Substitutions in an antibody Fv against 5-hydroxyisourate hydrolase

The antibody covered a surface of Actinocorallia 5-hydroxyisourate hydrolase built mostly from β-strands, with adjoining loops and a little helix. Acidic and basic side chains lay there among small nonpolar ones. All binding outcomes here rest on computational assessment of predicted structures, and nothing was measured.

Target sequence: MSITIKVVDTVQGRPARDIPARLDAYDGTTWGPVGEDVTDAAGRIAFDAPGDGPFRARLGVGQYFRSAFPEVQVIFDPAAGRSLHVHIAPHAYSAAVVAE

Starting Fv: VH: QVQLVESGAEVKKPGSSVKVSCKASGGTFRKYAISWVRQAPGRGLEWMGRFNPISDTANYAQNFPGRVTITADKSTSTVYMELRSLTSDDTAVYYCARNFFTPPFDVWGQGTMVTVSS VL: AIRMTQSPSTLSASVGDRVTITCRASQTYFSYAAWYQQKPGKAPKLLIYDNDILQSGVPSRFSGSGSGTEFTLTISSLQPDDFATYYCQQHHSGQTWTFGQGTRLEIK

Modelled complex:
């Protein structure tokens, strides 16, 4: 299935470009790698992921900000949506799964 | 295939400097950091620092205070490591290795032997 | 910085043996461990990352486990090609990434 990650810099109100991300898929026993990439100019990455989840997104937000979060990890169920939207700031983040 | 190709072996005198190059080919230079790891003969691996071409920044290990500079030329996909004030203790093989935003190091250069002797 | 201590420093074993190498971190953290194999005159080769994920192309007799401060590399049935030096490495989004001192695996 296609899994999309979108990252927004809430300090500047803009897409966050060049955020490194890894996606893992759970196979019922262990996590396996799906892929790694960086966000594009629109703050987006797309992965072609096996199975129906759950998935784990690992975002290197510390590469973008000198922040309280060297890394953000989000485990999510794609049944609620295949797009993960992450909003980042130096001392806060939020994550939402959306149907897009 | 991603490959990292390092510059050739160097013989240096104490007190001089050495600059080793690491050229990335066959992959996307812009999204991977390049680290430098050295290994003295018969010894273990020692991380020296990295350059991240995404952020255009370098980070250094604490045990090389002020002696290491890591730079890059993005137009040629090449990272350089300069080690100054050489002593015989700096005789080692110098590897470059890539990582995403953290280890692991999945691709390594072939290593560059630097010999420091009078 | 996190210090990684490997044990044993040298291990003698025979073809077919099951061998285990242990790596201990000086601090508990959200840590990932990697394992590398190195043969004389060659660059290190990645075997295991993220504690227990096998790198593509690495034989299935290699496995990793662990969490917290203790990580293990296991070779289930030692082959002649496996005599080498093995290094662990902690990796986290911190400042520095340290290697264990190495374990030399020798033929008995």
């Amino acid at each position: 299935m296609s899994i999309t990650i979108k990252v927004v810099d809430t300090v500047q109100g803009r897409p966050a470009r060049d955020i490194p991300a890894r996606l893992d898929a759970y196979d019922g026993t262990t996590w396996g790698p799906v892929g790694e990439d960086v966000t594009d100019a629109a703050g987006r990455i797309a992965f072609d992921a096996p199975g129906d989840g759950p998935f784990r997104a690992r975002l290197g937000v510390g590469q973008y900000f000198r922040s309280a979060f060297p890394e953000v990890q989000v485990i999510f169920d794609p049944a609620a949506g295949r797009s993960l939207h992450v909003h980042i700031a130096p001392h806060a983040y939020s994550a939402a799964v959306v149907a897009e | 295939q991603v490959q990292l190709v390092e510059s050739g072996a160097e013989v240096k005198k104490p007190g001089s400097s050495v600059k080793v190059s690491c050229k990335a080919s066959g992959g996307t230079f812009r999204k991977y950091a390049i680290s430098w790891v050295r290994q003295a003969p018969g010894r273990g691996l020692e991380w020296m620092g990295r350059f991240n071409p995404i952020s255009d920044t370098a980070n250094y290990a604490q045990n090389f205070p002020g002696r290491v500079t890591i730079t890059a030329d993005k137009s040629t996909s090449t990272v350089y490591m300069e080690l100054r004030s050489l002593t015989s203790d700096d005789t080692a093989v110098y590897y470059c290795a890539r990582n995403f935003f953290t280890p692991p190091f999945d691709v390594w250069g072939q290593g560059t032997m630097v010999t420091v002797s009078s | 910085a996190i210090r990684m201590t490997q044990s044993p420093s040298t291990l003698s074993a025979s073809v077919g043996d099951r061998v285990t190498i242990t790596c201990r971190a000086s601090q508990t953290y959200f840590s990932y461990a990697a394992w590398y194999q190195q043969k004389p005159g060659k660059a290190p080769k990645l075997l295991i990352y993220d504690n227990d994920i096998l790198q593509s192309g690495v034989p299935s007799r290699f496995s990793g486990s662990g969490s917290g401060t203790e990580f293990t590399l296991t070779i289930s049935s030692l082959q002649p090609d496996d005599f080498a030096t093995y290094y662990c490495q902690q990796h986290h989004s911190g400042q520095t990434w340290t290697f264990g001192q190495g374990t030399r695996l020798e033929i008995k």

Binder residues are marked HC (heavy chain) or LC (light chain) and numbered sequentially along each chain, without an antibody numbering scheme. Unmarked residues belong to the target. Each trial was compared with the incumbent, the best design so far.

Trial 1 combined HC Tyr32→Leu with HC Phe100→Ile. The tyrosine, in CDR-H1, had hydrogen-bonded to Glu36 and rested against it. The phenylalanine, in CDR-H3, had covered Pro20, Ala21, Arg22, Glu36, Asp37 and Val38. Predicted affinity was far lower, and no reliable pose emerged. Aliphatic side chains offer neither a hydroxyl nor a flat ring, and either loss could have mattered.

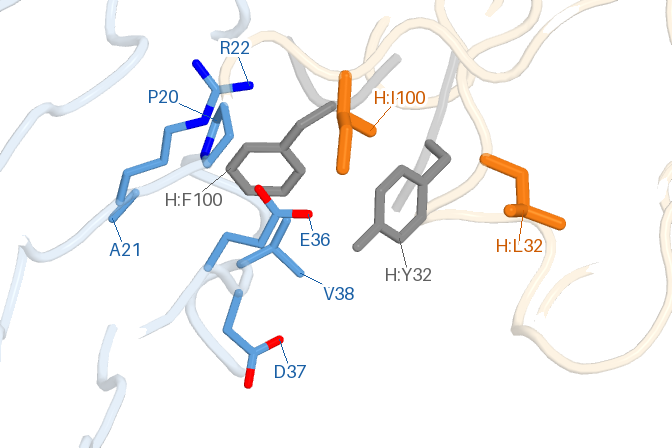
HC Phe100→Ile and HC Tyr32→Leu overlaid on the earlier pose near Pro20, Arg22 and Glu36, with old side chains gray, new ones orange and target residues blue. Here and below, any dashes link polar atoms that lie close in one sampled model; the discussion ignores those that don't recur across predictions.

Trial 2 made HC Phe100→His and HC Phe101→Tyr. The second of these neighboring rings had lain against Pro20, Arg22, Leu59, Gly60, Gln63 and Glu71. The variant was predicted to bind much worse and could not be placed with confidence. Both replacements were aromatic but more polar, and burying polar atoms can be costly.

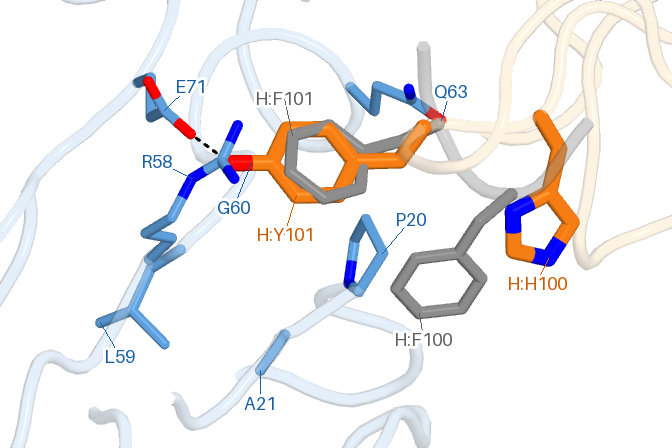
HC Phe101→Tyr and HC Phe100→His with Pro20, Leu59, Gly60 and Glu71.

Trial 3 paired HC Phe101→Leu, at that second ring, with LC Asp52→Tyr, where the CDR-L2 aspartate had only grazed Thr30. Together they were predicted to be harmful. The pose was uncertain, though leucine may have filled the ring's space poorly.

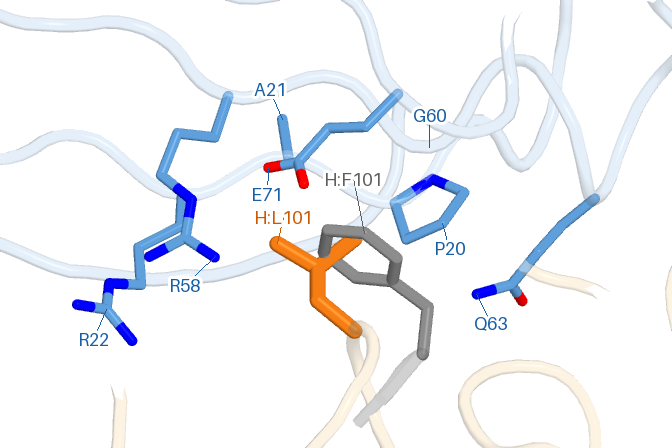
HC Phe101→Leu with Pro20, Arg22, Gly60 and Glu71.

In trial 4, HC Tyr32→Phe removed the hydroxyl that bonded to Glu36, and HC Pro103→Val replaced a CDR-H3 residue in faint contact with Arg22. Predicted affinity fell. HC Phe32 kept no steady contact, and HC Val103 just brushed Glu36. HC Phe100 slipped off Ala21 and Arg22, and HC Asn52 lost its bond to Gln63, although HC Phe101 and HC Thr102 gained packing. The missing hydroxyl or a shifted loop could have been responsible.

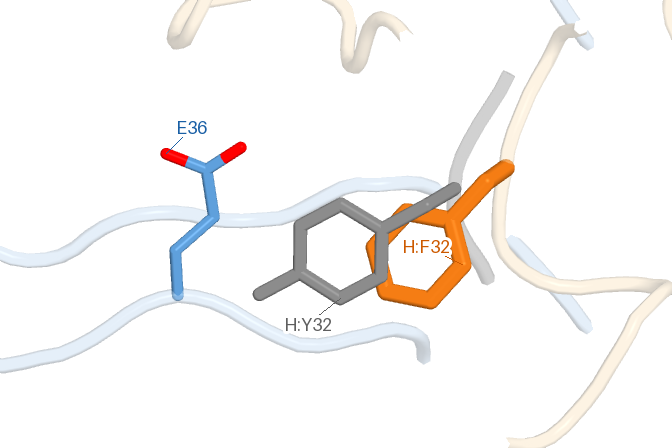
HC Tyr32→Phe beside Glu36.

Trial 5 introduced HC Phe100→Tyr over the Pro20 and Val38 patch, along with LC Tyr32→Met in CDR-L1, where the tyrosine had hydrogen-bonded to Gln73. The pair was predicted to be very harmful, leaving no dependable pose. One substitution added a hydroxyl at a closely packed site, while the other removed one that had a partner.

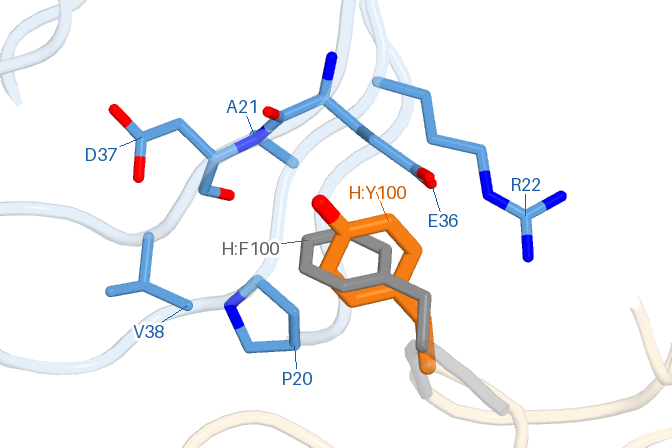
HC Phe100→Tyr with Pro20, Arg22, Asp37 and Val38.

Trial 6 altered the same contacts through HC Phe100→His and LC Tyr32→Arg. Predicted binding was again far worse, with the placement unresolved. Histidine may have covered the patch poorly, and the arginine may have been repelled by the target's Arg58.

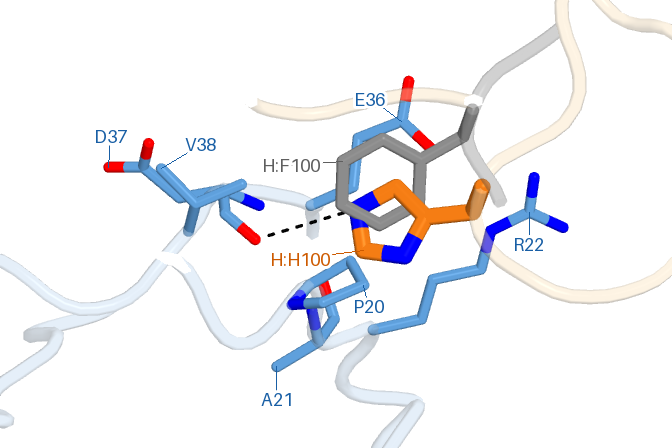
HC Phe100→His with Pro20, Ala21, Glu36 and Val38.

Trial 7 coupled LC Tyr32→Arg, at the Gln73 contact, to LC Asp50→Phe, which removed a CDR-L2 salt bridge to Arg58. This design was predicted to bind much worse and had no trustworthy pose. Losing a negative charge while gaining a positive one probably suited this arginine-bearing area badly.

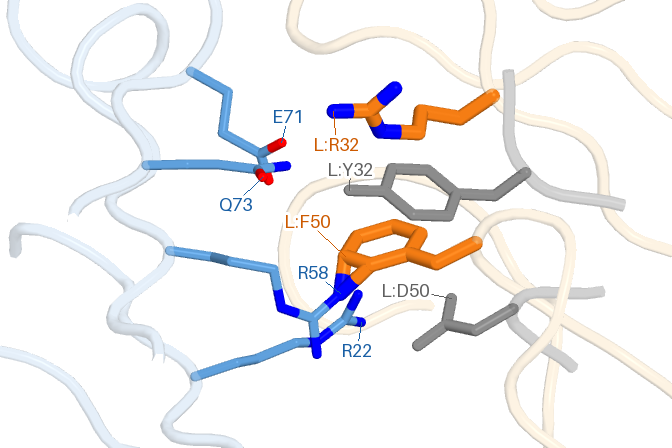
LC Tyr32→Arg and LC Asp50→Phe with Arg22, Arg58, Glu71 and Gln73.

Trial 8 tried HC Pro103→Ala, at the faint Arg22 contact, and LC Phe30→Tyr, at a CDR-L1 position with no steady partner. Predicted affinity was higher, and the variant became the incumbent. Neither new residue gained a contact, but LC Asp50 now formed a salt bridge with Arg22 as well as Arg58, while HC Phe101 left Gln63. Removing the rigid proline may have let the interface settle differently, though neither substitution was tested alone.

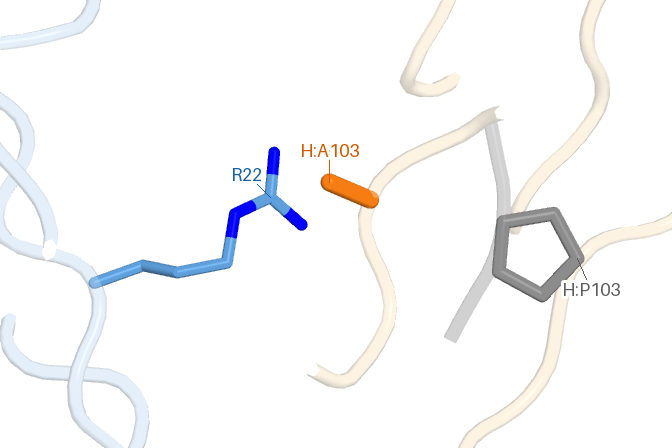
HC Pro103→Ala beside Arg22, with the old binder overlaid on the new pose.

Trial 9 returned to the Pro20 patch and the Gln73 bond with HC Phe100→Leu and LC Tyr32→Ser. Predicted affinity dropped sharply. Leucine held Pro20, Glu36 and Asp37 but lost Ala21, Arg22 and Val38, and serine made no lasting contact. HC Tyr32 also let go of Glu36. New packing on Asp18, Gln63 and Pro33 apparently could not make up for the shorter reach of the replacements.

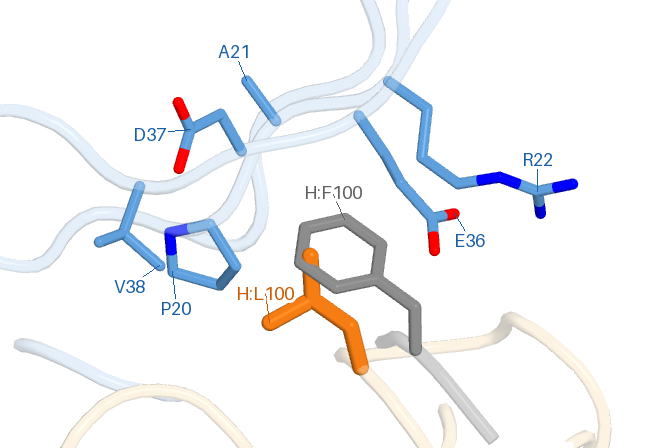
HC Phe100→Leu with Pro20, Ala21, Arg22 and Val38.

Trial 10 joined LC Asp50→Leu, at the salt bridges to Arg22 and Arg58, with LC Ile53→His, where isoleucine had skimmed Trp31 and Pro33. The combination was predicted to be strongly harmful and yielded no credible pose. As in trial 7, removing the carboxylate was a likely cause, since a nonpolar side chain cannot balance arginine's charge.

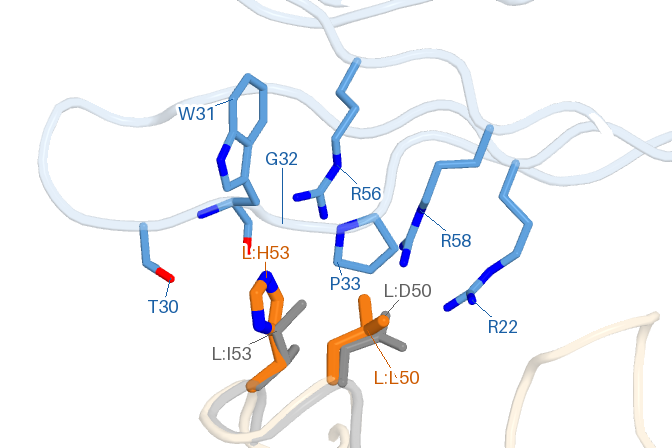
LC Asp50→Leu and LC Ile53→His overlaid on the earlier pose near Arg22, Trp31, Pro33 and Arg58.

Trial 11 tested HC Phe100→Tyr alone, on the patch spanning Pro20 to Val38. The variant was predicted to bind far worse, and its position on the target was uncertain. A single added hydroxyl was therefore enough, which suggested a site with little room or tolerance for a polar atom at the ring's tip.

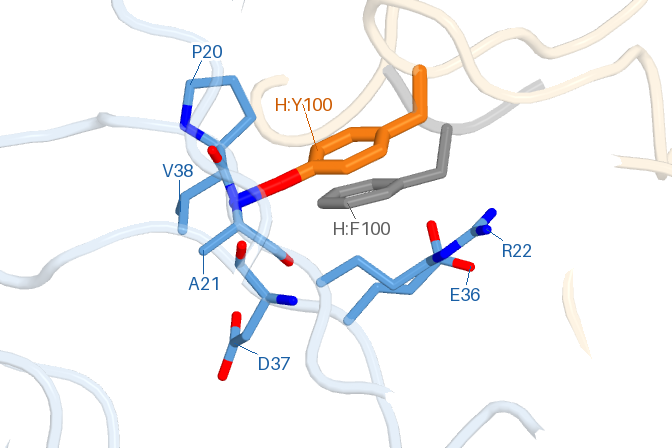
HC Phe100→Tyr with Pro20, Ala21, Asp37 and Val38.

Trial 12 made the single substitution LC His91→Leu, at a CDR-L3 position without steady target contact. It was predicted to be helpful and was carried forward. Leucine made no steady contact either, so the contacts did not explain the gain. Better packing within the Fv was one possibility.

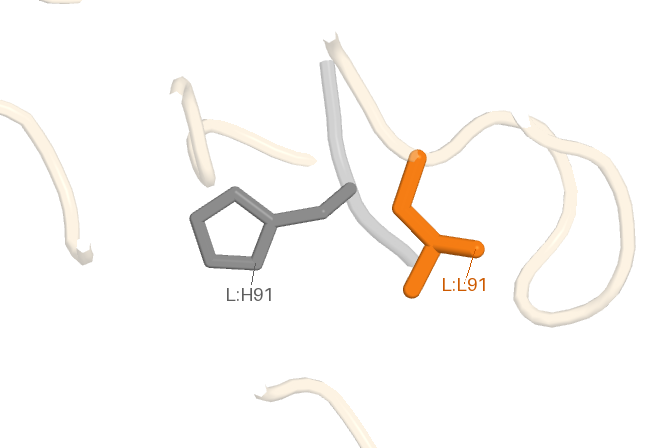
LC His91→Leu, with no target residue near enough to draw.

Trial 13 combined HC Lys31→Arg with HC Phe100→Arg. The CDR-H1 lysine had formed a salt bridge with Asp37 and leaned on Val38, beside the phenylalanine's patch. Predicted affinity was much lower, and no convincing pose formed. The first substitution preserved charge, so suspicion fell mainly on the second, which put a flexible, charged chain in place of a nonpolar ring next to Arg22.

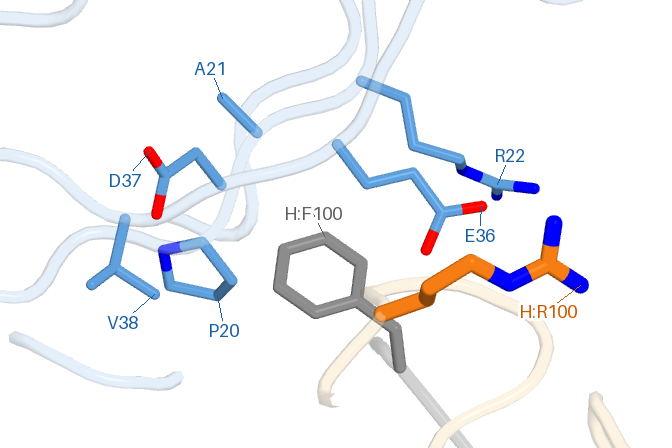
HC Phe100→Arg with Arg22, Glu36, Asp37 and Val38.

Trial 14 made HC Phe101→Tyr, at the ring lying on Pro20, Arg22, Leu59, Gly60 and Glu71, and HC Ala103→Asn, at the light Arg22 contact. The design was predicted to bind worse. Yet tyrosine kept the packing, reached Gln63 and hydrogen-bonded to Glu71 and the Gly60 backbone, while asparagine bonded to Arg22 and Glu36. Polar groups must shed water to form such bonds, and that cost may have exceeded the return. HC Arg30 also came close to the like-charged Arg17.

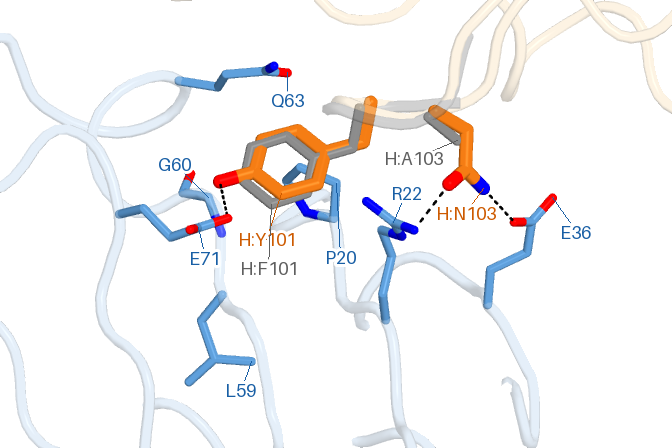
HC Phe101→Tyr and HC Ala103→Asn with Arg22, Glu36, Gly60 and Glu71.

Trial 15 paired HC Arg30→Asn, removing a CDR-H1 salt bridge to Asp18, with HC Phe100→His on the Pro20 patch. Binding was predicted to be far worse, without a reliable pose. The result matched every other replacement of HC Phe100, so it revealed little about the salt bridge.

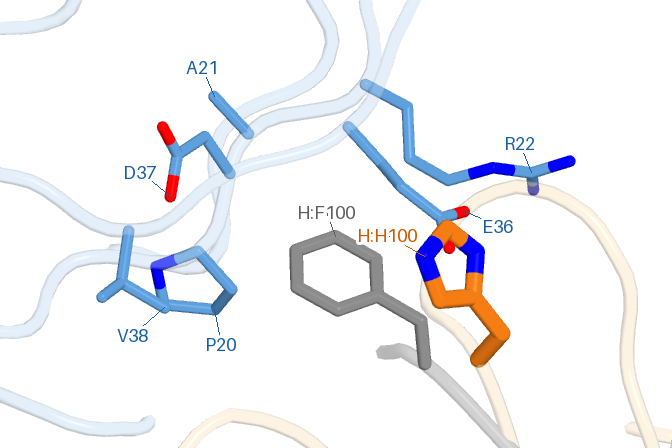
HC Phe100→His overlaid on the earlier pose near Pro20, Arg22 and Val38.

Trial 16 brought in LC Tyr49→Leu and LC Ser93→Ala. The framework tyrosine had lightly touched Arg22 and Pro33, and the CDR-L3 serine had by then lost its original contact with Pro70. Predicted affinity rose, making this the new incumbent. Leucine only grazed Arg22 and alanine had no steady partner, but HC Ala103 now packed against Arg22 and LC Tyr29 against Pro70. Smaller side chains may have let their neighbors sit closer, although the two effects could not be separated.

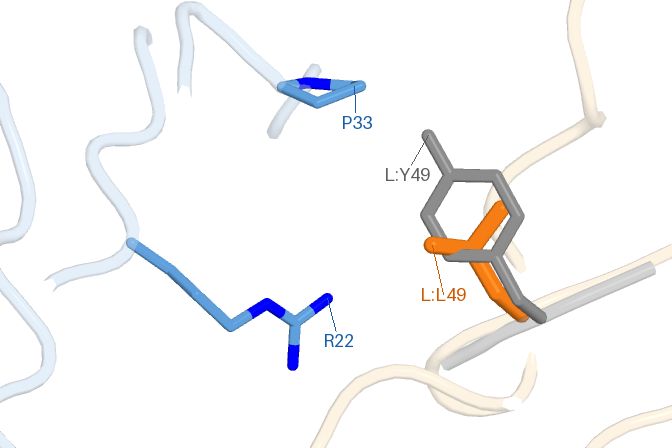
LC Tyr49→Leu with Arg22 and Pro33.

Trial 17 tried HC Ile54→Leu and LC Tyr30→Glu. The CDR-H2 isoleucine had rested on Asp18, and the tyrosine had come to lie on Pro70. The pair was predicted to be harmful. Leucine extended its contacts to Pro20 and Val38, and HC Asn52 bonded to Gln63 again. However, glutamate made no steady contact, LC Tyr29 left Pro70, LC Tyr32 lost a bond to Arg58, and HC Tyr32 stopped packing on Glu36. Aromatic rings stack well on proline, so losing that cover may have outweighed the gains.

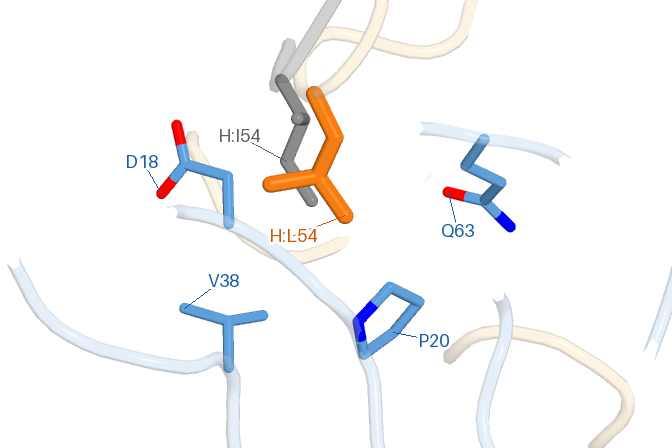
HC Ile54→Leu with Asp18, Pro20, Val38 and Gln63.

The best design came from trial 16 and was predicted to bind far better than the starting Fv, with a confidently modelled interface. It carried HC Pro103→Ala, LC Phe30→Tyr, LC Tyr49→Leu, LC His91→Leu and LC Ser93→Ala.

Final Fv: VH: QVQLVESGAEVKKPGSSVKVSCKASGGTFRKYAISWVRQAPGRGLEWMGRFNPISDTANYAQNFPGRVTITADKSTSTVYMELRSLTSDDTAVYYCARNFFTAPFDVWGQGTMVTVSS VL: AIRMTQSPSTLSASVGDRVTITCRASQTYYSYAAWYQQKPGKAPKLLILDNDILQSGVPSRFSGSGSGTEFTLTISSLQPDDFATYYCQQLHAGQTWTFGQGTRLEIK

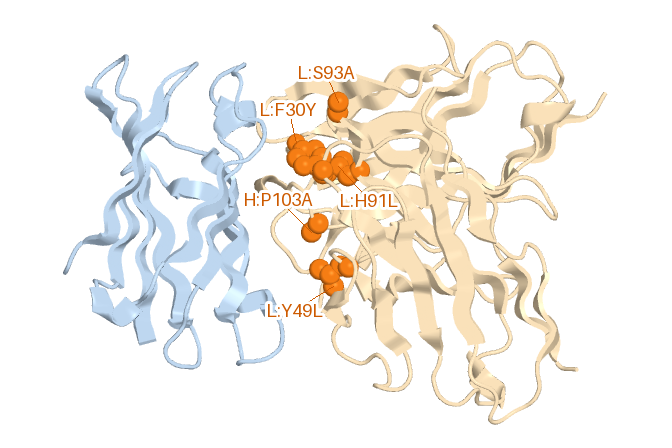
The final complex, with the target pale blue, the binder pale orange and side chains that differ from the start as orange spheres.

For this target, the predictions favored phenylalanines at HC 100 and HC 101, covering the surface around Pro20 and Arg22. The evidence was firmest at HC 100, where even tyrosine alone was predicted to be very harmful. Around these rings they favored complementary polar groups: LC Asp50 for Arg22 and Arg58, HC Tyr32 for Glu36, and LC Tyr32 for Arg58, Glu71 and Gln73. The best design also kept HC Arg30 and HC Lys31 opposite Asp18 and Asp37, and LC Tyr29 and LC Tyr30 against Pro70, though their individual worth was not isolated.

The predicted gains came from positions with little direct contact, and mostly from small or aliphatic side chains: alanine at HC 103 and LC 93, and leucine at LC 49 and LC 91. The predictions argued against shrinking the central rings or making them polar, removing the negative charge facing the target's arginines, and assuming that extra hydrogen bonds would improve a design.